A nanobody against a LuxR-type helix-turn-helix protein

The target is a protein from Synergistes jonesii containing a LuxR-type helix-turn-helix domain. Its site spans helical surface, much of it acidic, and adjoining loops.

Target sequence, possibly a single domain: MEPIAAHRIMGDSASSGEDGRMYAHIELGPRQIQILALYAGGLTRPEIQKKLRISDKQMDIAEDKISDCFKEYDMRDCARKWKEETMKK

Starting nanobody: QVQLQESGGGLVEAGGSLRLSCLGSGLISSFNRVGWFRQAPGKEREFVASIRISSGSANYADSVKGRFTISRDNAKNTVYLQMSSLKPEDTAVYYCAGVDSNSRHVWGQGTQVTVSS

Backbone model:
Amino acid sequence: MEPIAAHRIMGDSASSGEDGRMYAHIELGPRQIQILALYAGGLTRPEIQKKLRISDKQMDIAEDKISDCFKEYDMRDCARKWKEETMKK
Amino acid sequence: QVQLQESGGGLVEAGGSLRLSCLGSGLISSFNRVGWFRQAPGKEREFVASIRISSGSANYADSVKGRFTISRDNAKNTVYLQMSSLKPEDTAVYYCAGVDSNSRHVWGQGTQVTVSS
Repeated sequence: MEPIAAHRIMGDSASSGEDGRMYAHIELGPRQIQILALYAGGLTRPEIQKKLRISDKQMDIAEDKISDCFKEYDMRDCARKWKEETMKK
Repeated sequence: QVQLQESGGGLVEAGGSLRLSCLGSGLISSFNRVGWFRQAPGKEREFVASIRISSGSANYADSVKGRFTISRDNAKNTVYLQMSSLKPEDTAVYYCAGVDSNSRHVWGQGTQVTVSS
């Protein structure tokens, strides 16, 4: 049973939505945006790589930049934060 | 499924150092990334650092950059968090977690770090 994981995922994005958006000025390129959108749509890494026709190395580089931008290790959490930022507009 | 177990927490004086370990019950190379998170009483859990297992490439929260180092030793099946220049604000339960290519993740049970002033 993994009860701790569910609690930890929920809280971080809500607290940073207003201030984090103002401070997160890392530019994301079109590839990173495509990857985030596909993660937000529920795709896994292999499915995204197949759809975008990108190598493991290209995917690693893109995900590492996304991870640094949102300060998250899980791409689904990055995608959630990204979607919340774009929806505030 | 690989399980993760943290160790190395404890009580340390401000300015001190501590190394946390995250041991996998199976191969940690089954994860894309392993990360460290922390949660202080009354606060939400926050990201501390993560590492890509294949390359060793690391990312850090701004609050720990320059003081903490994440690393992995695939031969020992362990991810480490070296904490230096510790502050009372670093007091928290520290958790390690791994995520694989199918967005499945596993969390450890946590280890307490207490930094006294």

All complexes were modeled, and every binding outcome is a prediction drawn from those models. Numbering runs sequentially along each chain, without an antibody scheme. Each step altered the nanobody and was compared with the reference, the best design up to then.

The first change was S103G in CDR3, where serine lay against target R76 and shared a backbone hydrogen bond with it. S103G was predicted to make binding weaker, and no reliable pose emerged. Glycine may have loosened the loop while removing the side-chain contact.

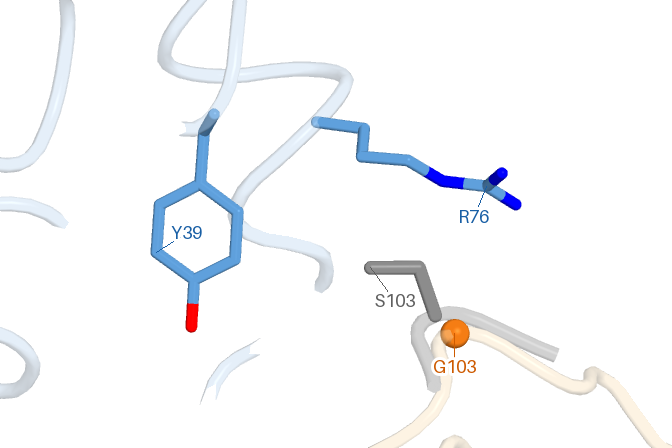
S103G beside target Y39 and R76, with the old side chain gray, the new one orange and target residues blue. Dashes in these pictures mark polar contacts in a single prediction; some don't hold up in repeat predictions, and the text doesn't count them.

S57Y changed a CDR2 serine that only grazed target D64. With S57Y, the binder was predicted to grip the target better, and this became the reference. Tyrosine rested on D64 and D68 and hydrogen-bonded to D68, probably because it could span a gap that serine could not.

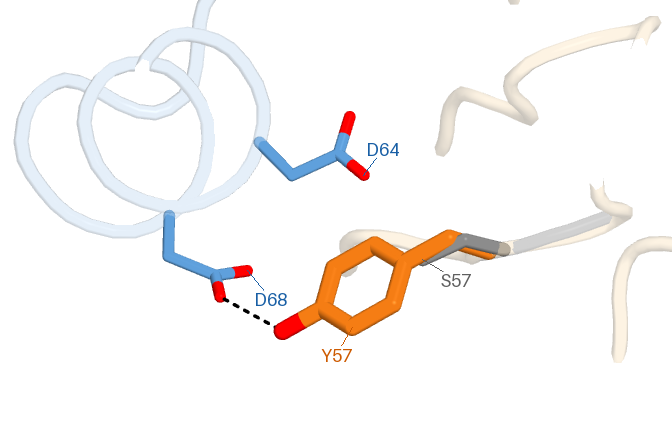
S57Y with target D64 and D68.

G98N added a side chain in CDR3, where glycine brushed target Y73. Predicted affinity fell sharply. Asparagine still only brushed Y73. Binder F47 gained contact with that ring, but A97 lost it, and the hydrogen bonds from S101 to target R45 and H105 to target D74 disappeared. The added bulk likely displaced the loop.

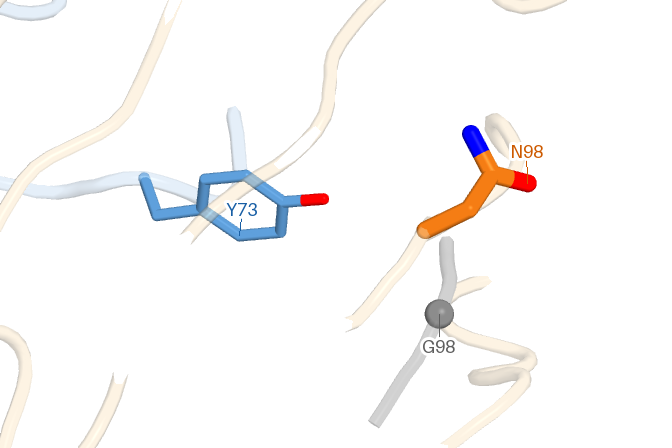
G98N with target Y73.

S54N altered a CDR2 serine at the fringe of target D60. It made no real difference to predicted binding. Asparagine stayed equally peripheral, suggesting that another small polar residue could serve here.

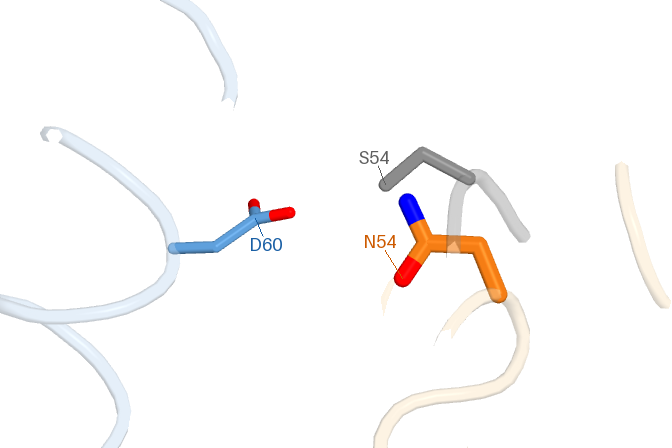
S54N with target D60.

S54I replaced the same serine near target D60. The binder was predicted to grip far worse, and its placement was uncertain. So faint an original contact cannot explain this, though a branched hydrophobic residue may suit the loop poorly.

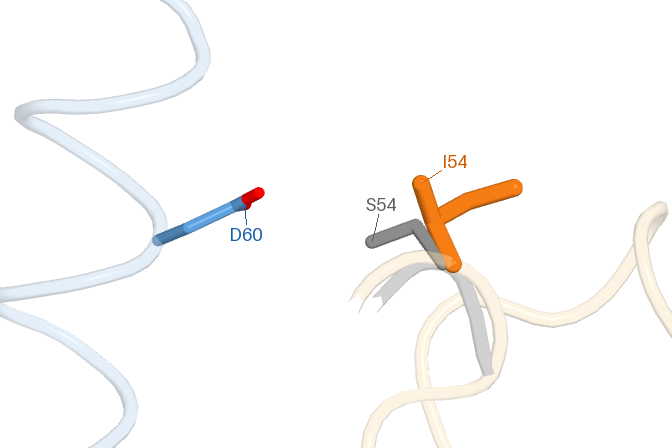
S54I laid onto the earlier design's pose, with target D60.

Y57R/N102D replaced the tyrosine on target D64 and D68, and a CDR3 asparagine skimming target T44, P46 and R76. Computed affinity decreased. Arginine lay against D64 and formed a salt bridge with D68, while aspartate skimmed only T44 and P46. Neither change can be blamed alone, but the new charge pair did not rescue the combination.

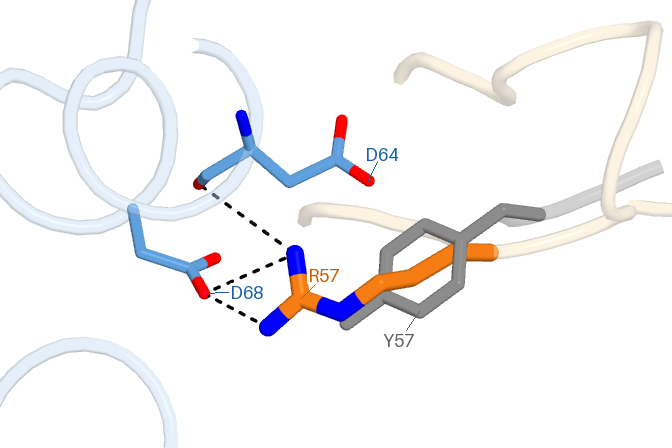
Y57R with target D64 and D68.

V99I enlarged a CDR3 valine resting on target Y73. It made predicted binding stronger and was carried forward. Isoleucine touched both Y73 and D74, and the hydrogen bond between binder S103 and target R76 switched to a backbone one. The extra carbon probably filled a little spare room.

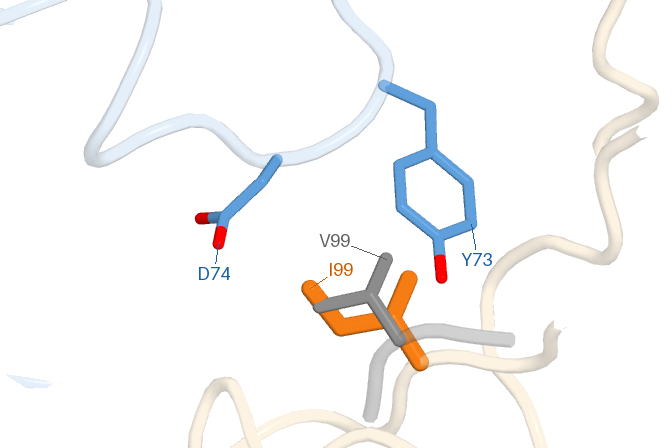
V99I with target Y73 and D74.

R52E reversed the charge of a CDR2 arginine that formed salt bridges with target D60, E63 and D64 while lying near the positive R45. The predicted grip was far worse, with no dependable pose. Glutamate presumably turned attraction to the acidic patch into repulsion.

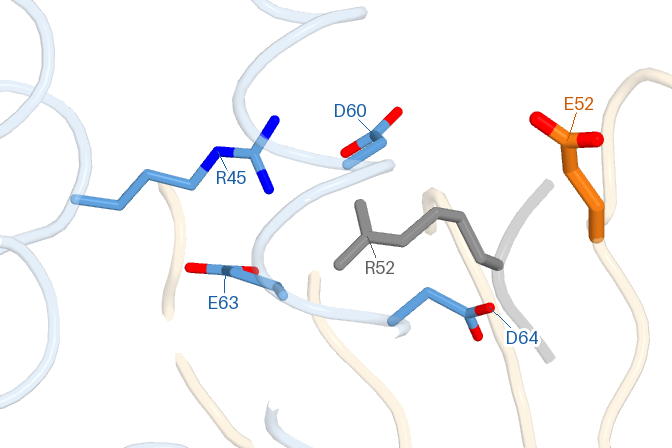
R52E with target R45, D60, E63 and D64.

A58L/S103Y enlarged a CDR2 alanine just reaching target D68 and the serine against target R76. Predicted affinity dropped steeply, and the complex could not be modeled convincingly. Crowding is plausible at either position, but the step did not separate them.

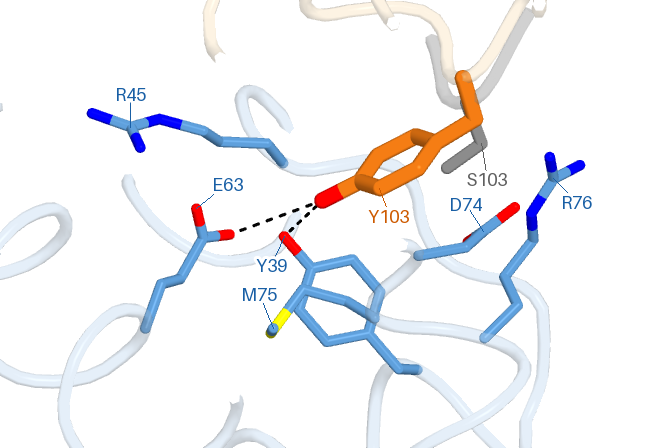
S103Y with target Y39, R45, E63, D74, M75 and R76.

N59K changed a CDR2 asparagine that lay against target S67 and hydrogen-bonded to S67, D68 and the D64 backbone. It made predicted binding much weaker. Lysine still touched S67 and formed a salt bridge with D68, but binder R33 and S50 lost contact with target Y73 while F47 gained it. Accommodating the long side chain may have shifted the fit around that ring.

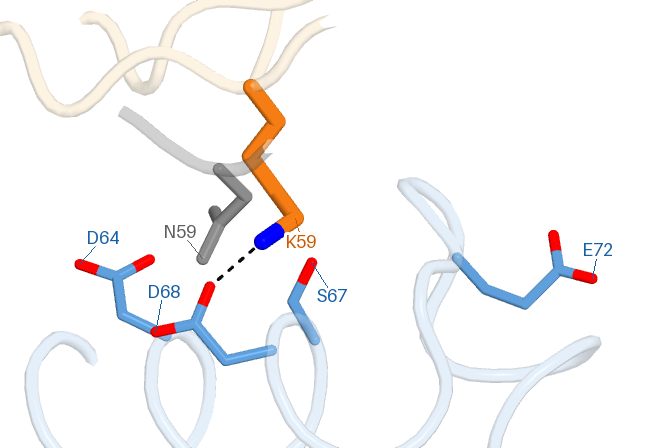
N59K with target D64, S67, D68 and E72.

N59L replaced the same asparagine, hydrogen-bonded to target D64, S67 and D68. The binder was predicted to grip about as well, and the reference stood. Leucine lay against S67 and D68 without hydrogen bonds. Binder Y57 lost its bond to D68, and R33 gained one to the target Y73 backbone. Since leucine resembles asparagine in shape, fit seemed to matter more here than polarity.

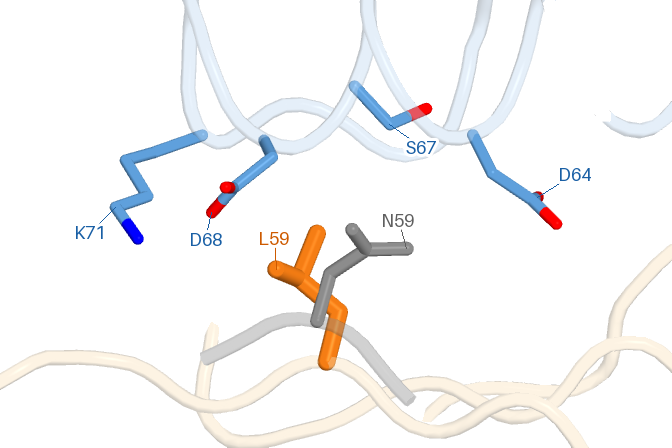
N59L with target D64, S67, D68 and K71.

S103N returned to the serine against target R76. Computed affinity roughly matched the reference. Asparagine preserved both the packing and the backbone hydrogen bond, so a modest polar side chain appeared sufficient.

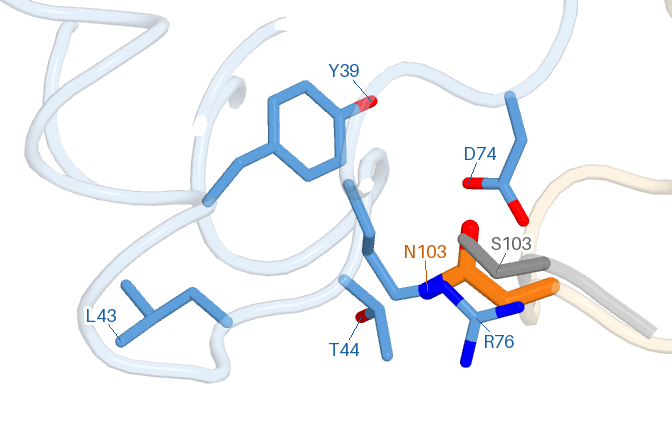
S103N with target Y39, L43, T44, D74 and R76.

S55G/S101N changed a CDR2 serine with no lasting target contact, and a CDR3 serine that touched target P46 and bonded backbone to backbone with R45. The pair made predicted binding stronger and entered the reference. Glycine remained out of contact, while asparagine kept the backbone bond and leaned on R45 instead of P46. Binder N32 gained a hydrogen bond to target E63, and R52 lost both its E63 salt bridge and its unfavorable closeness to R45. That rearrangement may explain the gain, which belongs to the changes jointly.

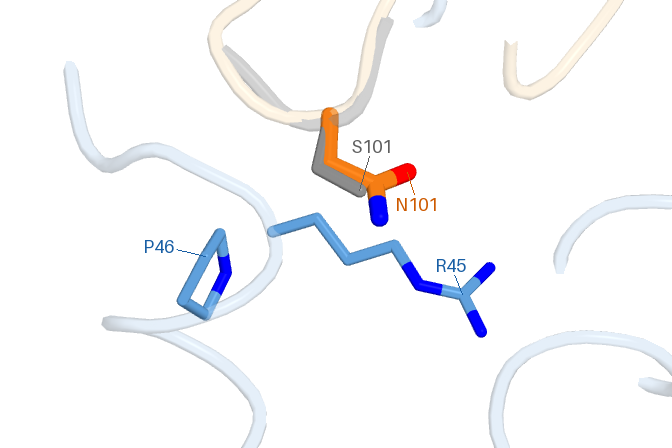
S101N with target R45 and P46.

N102Y replaced the asparagine skimming target T44 and P46. The predicted grip was about the same, so the change was not kept. Tyrosine settled against both residues, but extra contact at this edge apparently added little.

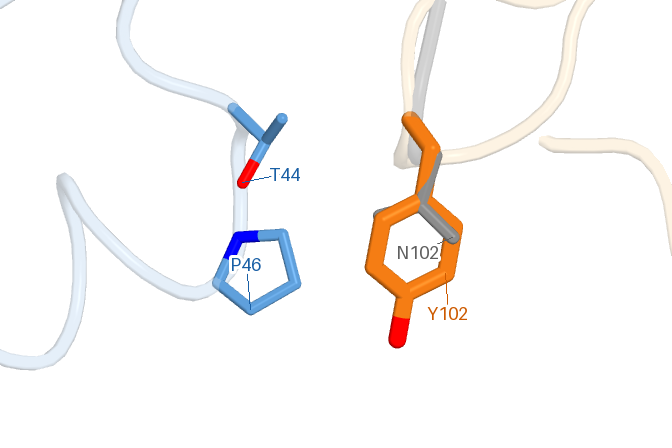
N102Y with target T44 and P46.

N101Y changed the asparagine that leaned on target R45 and bonded to its backbone. Predicted affinity stayed level, leaving the reference in place. Tyrosine kept the packing but lost the hydrogen bond, a loss that its broad ring perhaps offset.

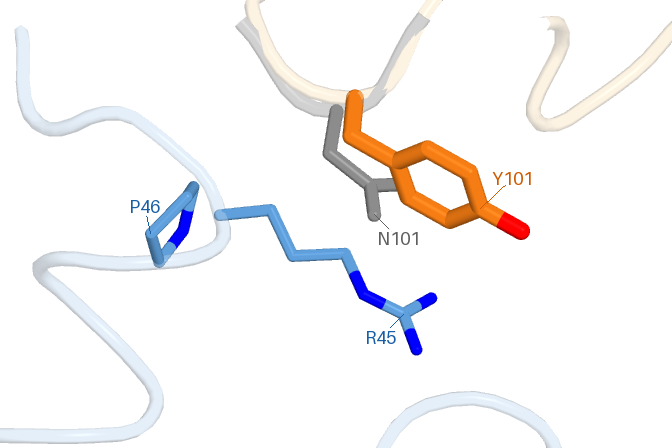
N101Y with target R45 and P46.

S54Y/I99Y replaced the serine near target D60 and the isoleucine on target Y73 and D74. Together they made predicted binding far weaker. Y54 found no stable partner, whereas Y99 touched Y73, D74 and M75 and hydrogen-bonded to the M75 backbone. These contacts do not explain the loss, and either change could have caused it.

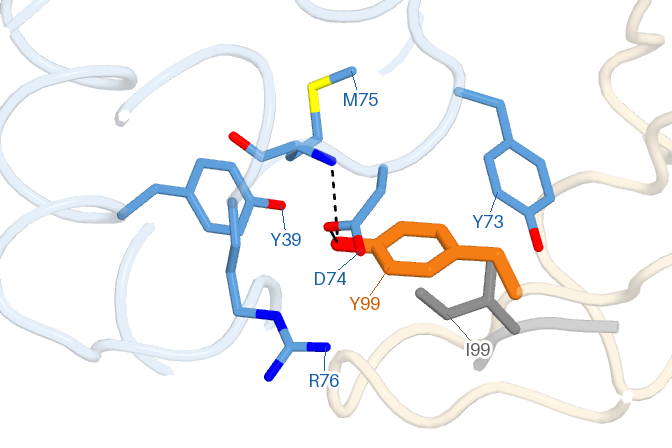
I99Y with target Y39, Y73, D74, M75 and R76.

I99F put an aromatic ring in place of the isoleucine on target Y73 and D74. The binder was predicted to grip far worse, and no trustworthy pose was found. The room that accepted isoleucine was probably too tight for a rigid ring.

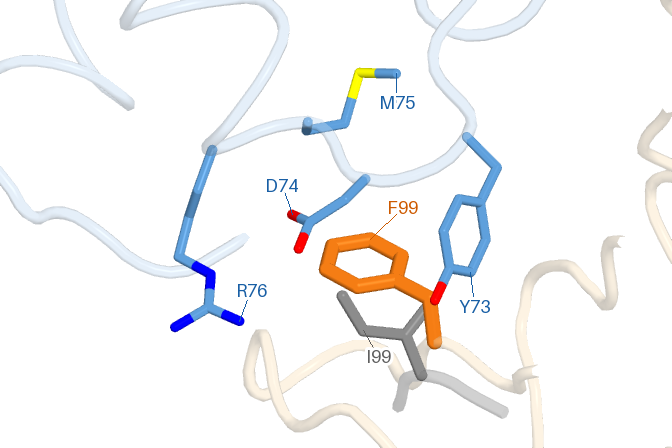
I99F with target Y73, D74, M75 and R76.

A97M lengthened a CDR3 alanine resting on target Y73. Computed affinity decreased. Methionine touched only that same residue, so it likely added crowding without gaining a partner.

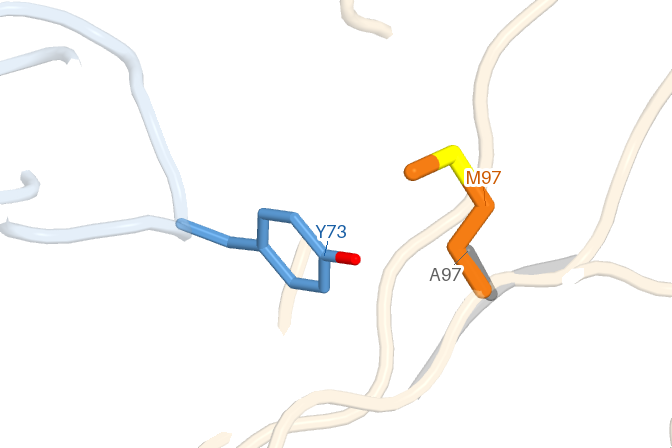
A97M with target Y73.

The best design overall carried S55G/S57Y/V99I/S101N. It was predicted to bind far better than the start, with a confidently modeled interface.

Final nanobody: QVQLQESGGGLVEAGGSLRLSCLGSGLISSFNRVGWFRQAPGKEREFVASIRISGGYANYADSVKGRFTISRDNAKNTVYLQMSSLKPEDTAVYYCAGIDNNSRHVWGQGTQVTVSS

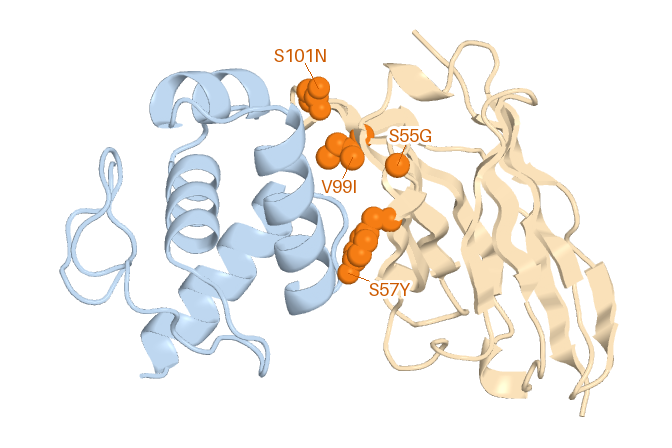
The final complex, with the target pale blue, the binder pale orange and side chains differing from the start as orange spheres.

The predictions favor a binder that closely encloses target Y73, here with R33, F37, S50, A97, I99 and H105. Around that ring they prefer alanine at binder position 97, glycine at 98 and isoleucine at 99. The acidic helix calls for positive charge, especially R52 against target D60 and D64, supported by R33 on D64. Binder position 57 favors tyrosine lying on D64, and 59 accepts a compact asparagine or leucine against S67 and D68. Position 103 suits serine or asparagine beside target R76, while 101 and 102 tolerate either asparagine or tyrosine.

The same predictions argue against negative charge at 52, isoleucine at 54, lysine at 59, glycine at 103, added bulk at 97 or 98, and an aromatic ring at 99. A new salt bridge or a larger contact surface was not enough by itself, and preserving the fit around target Y73 appeared to count for more.